# Mutating a nanobody against a Mesorhizobium DUF3828 protein

The target is a DUF3828 domain-containing protein from Mesorhizobium: MLGQRFLWLLPTAFLAIGPVGGACAEGLLGAKTATAPSAAGVAPSASNLATAPAPDSPTAQVRSFYVDGADLALADRGRFTDPARMVLEKNEILKKSGQGDCLDQNMALDEVPYDKAMLEKTFKSLESINGDEARVVVAFVEGSEPHRLEWKLKKVGGGWKITDLLSVTGEWALSQYQCE

The starting binder is a 125-residue nanobody: QVQLVESGGGSVQAGGSLRLSCAASGQTLRKYTMGWFRQAPGKEREGVAALAYPGRSRYYADSVKGRFTVSLDNAKNTVYLQMNSLKPEDTALYYCAAAGSSDIDYLDPSSYDYWGQGTQVTVSA

Numbering runs sequentially along each chain and follows no antibody scheme. None of these binders has been made or tested; all structures and binding effects are predictions.

The site consists mostly of target loops, which present the acidic Asp101, Asp104 and Glu111, along with the aromatic Tyr177. A strand contributes Trp172. From the binder's CDR1, Arg30 and Lys31 lie against target Glu111. In CDR2, Tyr53 through Arg56 meet target Glu111, Trp172, Gln178, Tyr177, Cys102 and Asp104. The binder's framework residues Leu72 and Asn74 hydrogen-bond to the loop carrying target Asp101, and Asp103 in CDR3 pairs with target Arg5.

Each candidate is built on, and compared with, the best design so far, called the incumbent.

Candidate 1. Introduced into the starting binder, tyrosine 106 to asparagine is a predicted setback for binding. This CDR3 tyrosine only grazes target Gly3 and Gln4, and asparagine makes no lasting contact. Such light contacts do little to explain the loss. The starting design remains the incumbent.

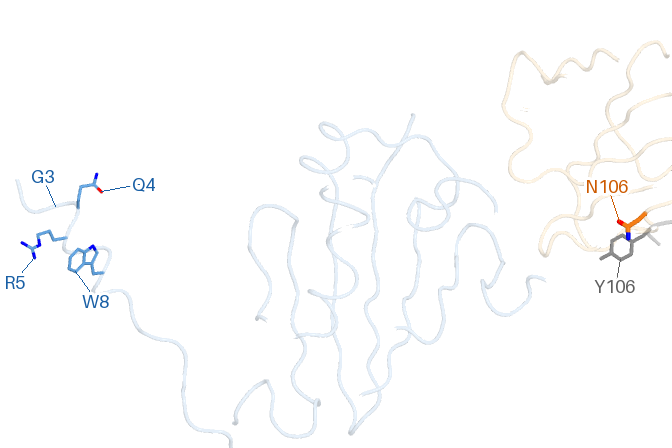
Tyrosine 106 (gray) to asparagine (orange), with target Gly3, Gln4, Arg5 and Trp8 in blue. In every panel, a dashed line is a polar contact in that particular model; the description keeps to bonds found in a majority of the models.

Candidate 2. Proline 54 to histidine greatly weakens predicted binding. In CDR2, Pro54 rests against target Trp172, whereas the histidine variant cannot be placed reliably on the target. Proline offers a compact nonpolar surface to an aromatic ring and also restrains its own loop, and either property may matter here. Pro54 stays.

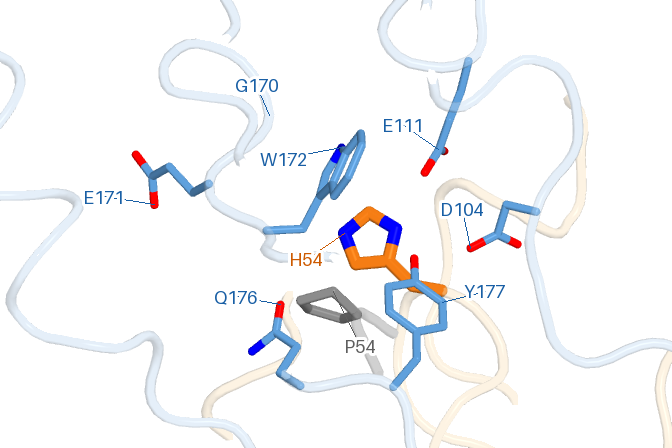
Proline 54 to histidine, overlaid on the incumbent's pose, near target Trp172, Gln176 and Tyr177.

Candidate 3. With proline 54 to asparagine, computed affinity sinks far below the incumbent's. Again no dependable complex emerges to replace the one with proline against target Trp172. Asparagine is smaller than histidine, which suggests that bulk alone is not the problem. The mutation is dropped.

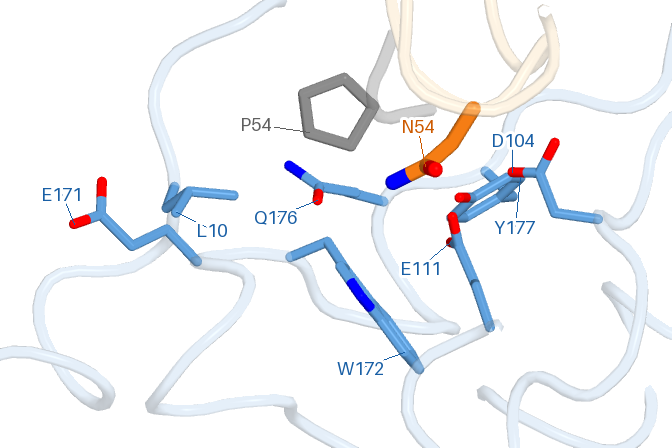
Proline 54 to asparagine, overlaid on the incumbent's pose, near target Glu171, Trp172 and Tyr177.

Candidate 4. For the arginine 56 to tryptophan variant, modelled binding deteriorates sharply. Arg56 in CDR2 lies along target Cys102 and Tyr177 and forms a salt bridge with target Asp104. The variant's position is uncertain, but a neutral ring cannot supply that charge pairing, a plausible reason for the loss. Arg56 is kept.

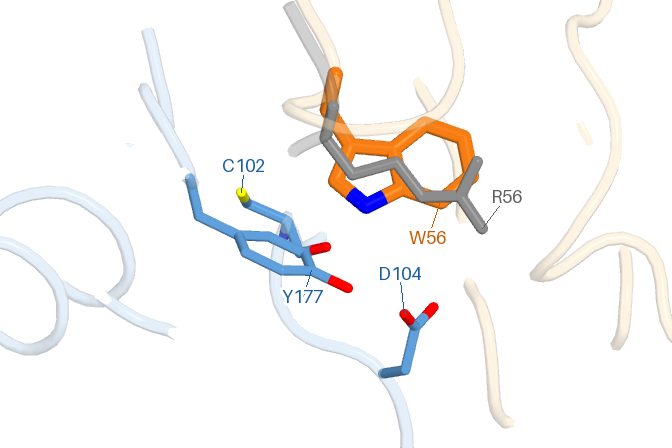
Arginine 56 to tryptophan, with target Cys102, Asp104 and Tyr177.

Candidate 5. With glycine 55 to leucine, the binder is predicted to bind far less tightly. Gly55 in CDR2 makes a backbone-to-backbone hydrogen bond with target Gln178, and the variant finds no convincing fit. Having no side chain, glycine may allow a close approach or a loop shape that leucine prevents. The incumbent stands.

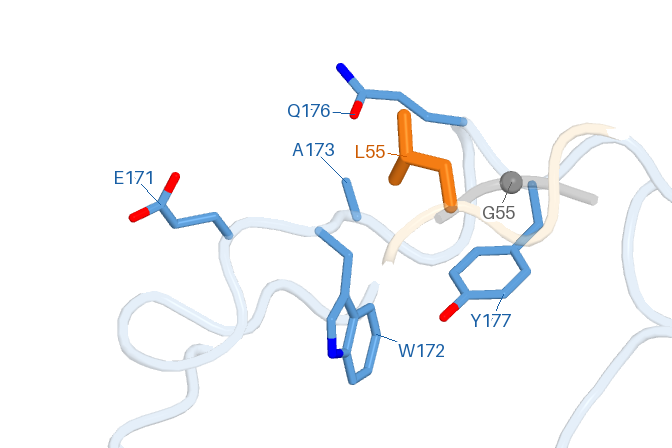
Glycine 55 to leucine, with target Trp172, Gln176 and Tyr177.

Candidate 6. Tyrosine 53 to isoleucine is a major setback for predicted binding. Tyr53 in CDR2 both presses against target Glu111 and hydrogen-bonds to it. Isoleucine leaves the binding arrangement unresolved, perhaps because a branched hydrocarbon offers neither a flat ring nor a donor for the carboxylate. Tyr53 stays.

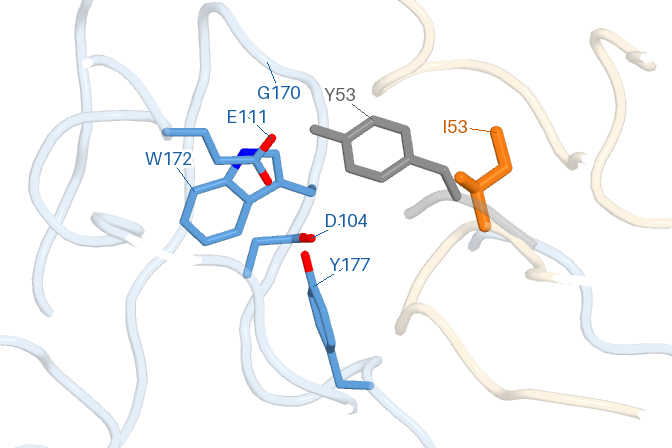
Tyrosine 53 to isoleucine, with target Asp104, Glu111 and Trp172.

Candidate 7. Tyrosine 53 to arginine weakens modelled binding. Arginine replaces the tyrosine's packing and hydrogen bond with a salt bridge to target Glu111. Opposite charges look attractive, but they must shed water to pair, and the bridge apparently does not repay the loss of the ring. The mutation is set aside.

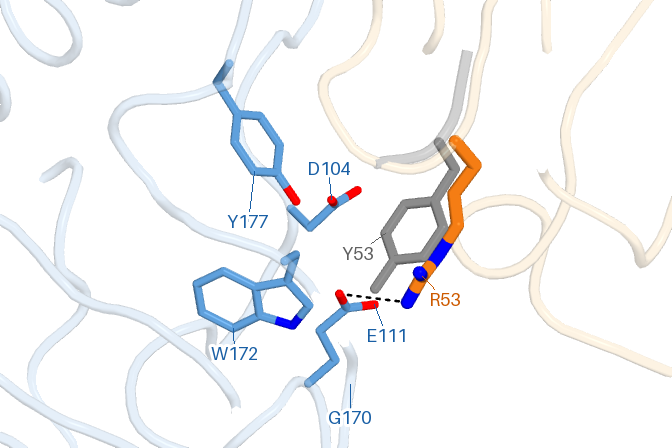
Tyrosine 53 to arginine, with target Asp104, Glu111 and Tyr177.

Candidate 8. The arginine 30 to serine variant's predicted affinity rises above the incumbent's. Arg30 in CDR1 leans on target Glu111 and hydrogen-bonds to its backbone, while serine merely brushes target Asp104 and Glu111. Elsewhere, hydrogen bonds appear from binder Lys31 to the backbone of target Asp110, and from binder Arg58 to the backbone of target Gln99. The smaller residue may let both loops settle more favorably. This candidate becomes the incumbent, and Ser30 is carried forward.

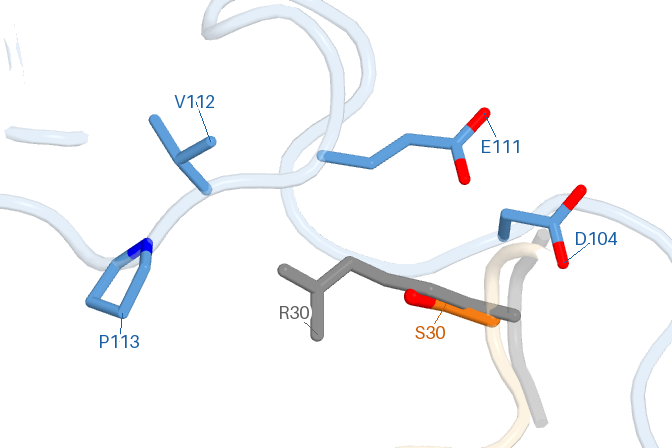
Arginine 30 to serine, with target Asp104, Glu111, Val112 and Pro113.

Candidate 9. For the serine 30 to leucine variant, binding is expected to deteriorate. Serine's light touch on target Asp104 and Glu111 disappears, and leucine holds no contact of its own. A larger, nonpolar side chain seems poorly suited to this acidic spot. Ser30 stays.

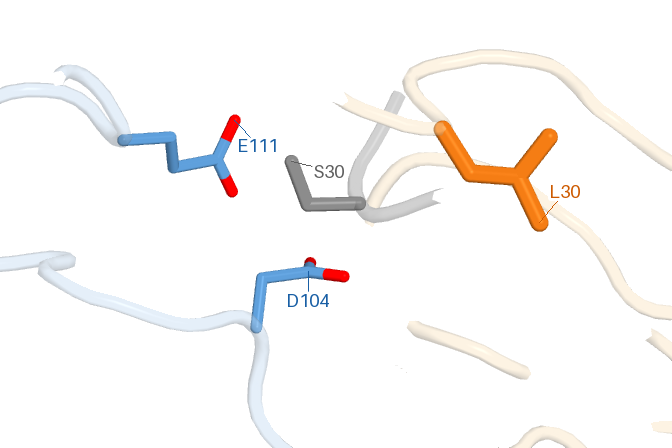
Serine 30 to leucine, with target Asp104 and Glu111.

Candidate 10. With arginine 58 to threonine, the binder is modelled as binding less tightly. Arg58 in CDR2 reaches target Leu94, on a helix, and hydrogen-bonds to the backbone of target Gln99. Threonine does neither, presumably because it is too short. Binder Pro54 gains contact with target Tyr177, but this does not make up the difference, and Arg58 is retained.

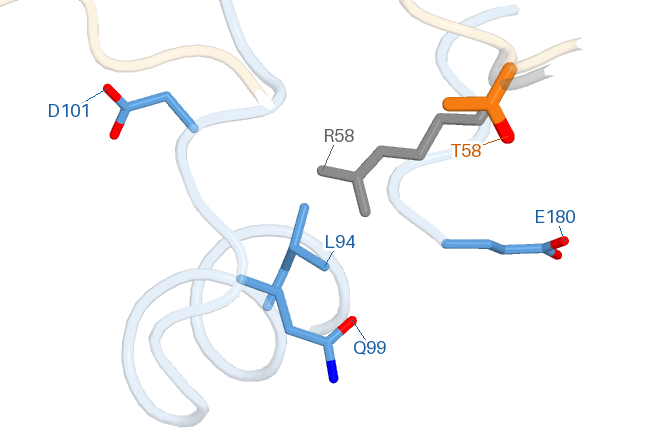
Arginine 58 to threonine, with target Leu94, Gln99, Asp101 and Glu180.

Candidate 11. Introduced into this binder, glycine 55 to arginine is a severe predicted setback. Where glycine bonds to the backbone of target Gln178, the variant has no trustworthy placement. As with leucine, there may be no room for a side chain, even one whose charge complements the wider site. Gly55 stays.

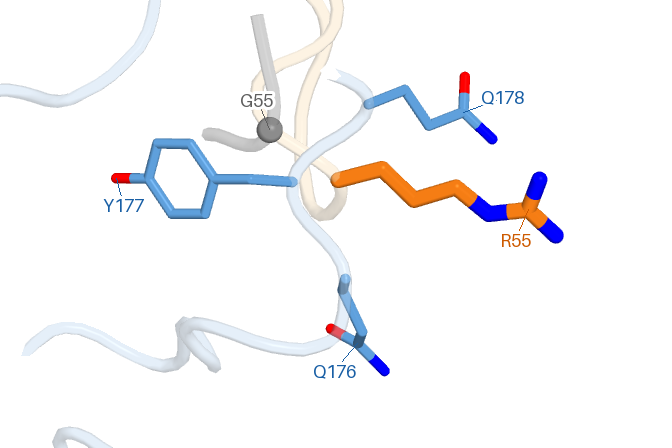
Glycine 55 to arginine, with target Gln176, Tyr177 and Gln178.

Candidate 12. Lysine 31 to alanine greatly weakens computed binding. Lys31 in CDR1 lies against target Glu111 and hydrogen-bonds to the backbone of target Asp110, while alanine only skims Glu111. Binder Arg58 also loses its contact with target Leu94, so the long, positive lysine may help seat the binder as a whole. It is kept.

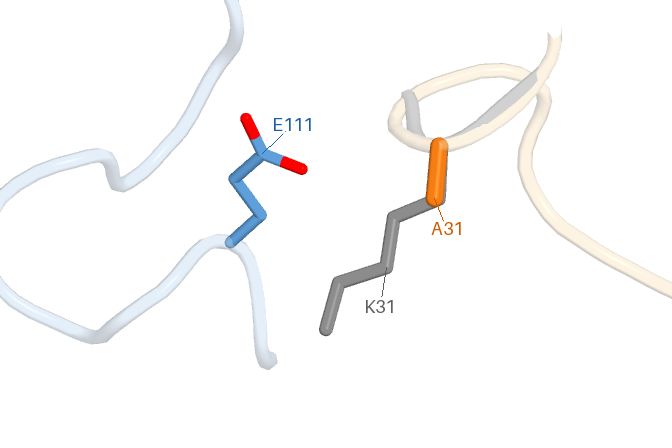
Lysine 31 to alanine beside target Glu111, with the incumbent overlaid on the variant's pose.

Candidate 13. With glycine 55 to leucine, now alongside Ser30, predicted affinity falls far below the incumbent's. Glycine's backbone pairing with target Gln178 again gives way to an ill-defined complex. The change in CDR1 evidently does not make leucine acceptable here, and the incumbent holds.

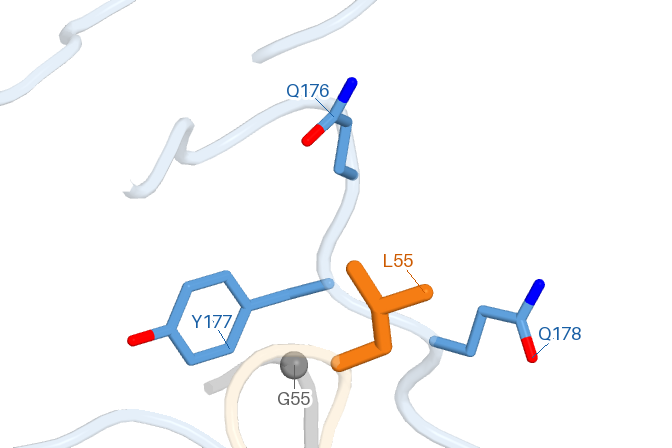
Glycine 55 to leucine, with target Gln176, Tyr177 and Gln178.

Candidate 14. For the proline 54 to tyrosine variant, modelled binding deteriorates steeply. The incumbent's Pro54 nestles against target Trp172 and Gln176. Tyrosine could in principle stack on tryptophan, yet no reliable arrangement results. Together with histidine and asparagine, this points to a need for proline's shape or rigidity, and Pro54 remains.

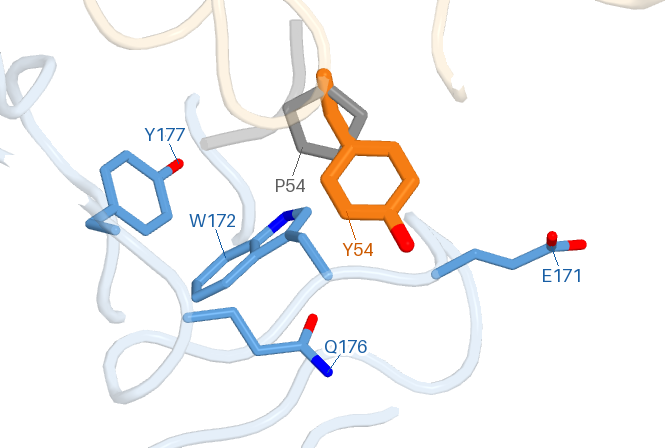
Proline 54 to tyrosine, with target Glu171, Trp172, Gln176 and Tyr177.

Candidate 15. With tyrosine 53 to lysine, the binder is expected to bind far less tightly. The incumbent's tyrosine sits against target Asp104 and Glu111 and hydrogen-bonds to the latter. Lysine forms salt bridges with both and a hydrogen bond with target Tyr177. However, binder Lys31 and Arg58 lose their hydrogen bonds to the target backbone. Local charge pairing seems to come at the cost of ring packing and the wider fit, so Tyr53 stays.

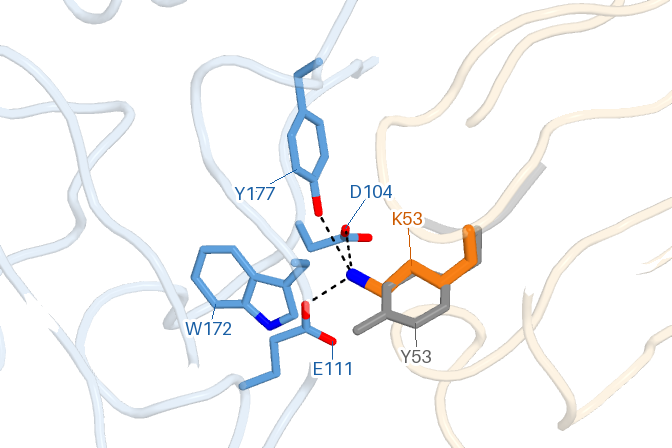
Tyrosine 53 to lysine, with target Asp104, Glu111, Trp172 and Tyr177.

Candidate 16. Glycine 55 to proline is a large setback for computed binding. Glycine's backbone meets that of target Gln178, but the proline variant cannot be docked with any certainty. Proline lacks an amide hydrogen and restricts backbone angles, and like leucine and arginine it adds bulk. Any of these could disturb the pairing. The mutation is discarded.

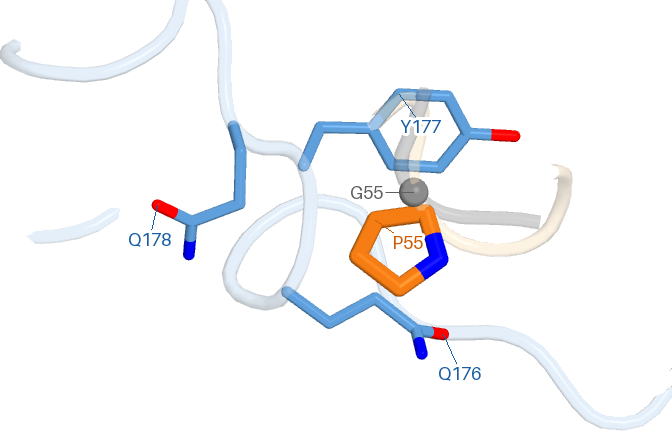
Glycine 55 to proline, overlaid on the incumbent's pose, near target Gln176, Tyr177 and Gln178.

Candidate 17. Serine 57 to lysine strengthens predicted binding. Both residues at this CDR2 position rest against target Gln178, so their contacts do not explain the gain. Lysine's longer chain may offer more surface, or its charge may suit the acidic site. This candidate becomes the incumbent.

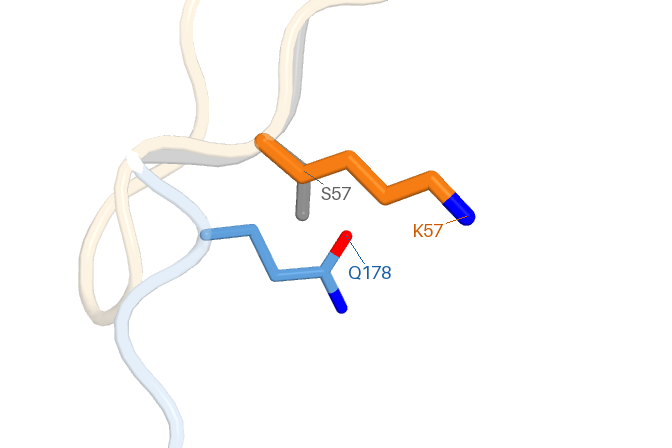
Serine 57 to lysine, with target Gln178.

The best design overall combines arginine 30 to serine with serine 57 to lysine: QVQLVESGGGSVQAGGSLRLSCAASGQTLSKYTMGWFRQAPGKEREGVAALAYPGRKRYYADSVKGRFTVSLDNAKNTVYLQMNSLKPEDTALYYCAAAGSSDIDYLDPSSYDYWGQGTQVTVSA

Its predicted binding is far better than the starting binder's, although the modelled interface is only moderately certain.

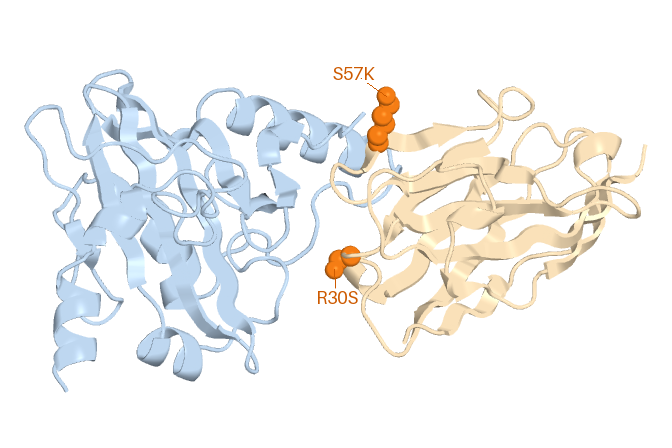
The final complex, with the target pale blue, the binder pale orange, and binder Ser30 and Lys57 as orange spheres.

The predictions favor a binder that centers on CDR2. Position 53 does best with tyrosine's ring and hydroxyl against target Asp104 and Glu111, position 54 with proline against target Trp172, and position 55 with glycine at the backbone of target Gln178. Long, positive side chains suit the next stretch: Arg56 for target Asp104, Lys57 beside target Gln178, and Arg58 for target Leu94 and Gln99. In CDR1, the models prefer a small polar residue at 30 and lysine at 31. The binder's framework residues Leu72 and Asn74 also contribute hydrogen bonds, though no candidate tests them.

The same predictions argue against replacing binder Pro54, Gly55 or Arg56, shortening Lys31 or Arg58, placing bulk at 30, or changing Tyr106 to asparagine. Acidic as the site is, they also disfavor trading binder Tyr53 for a positive residue, even when new salt bridges form.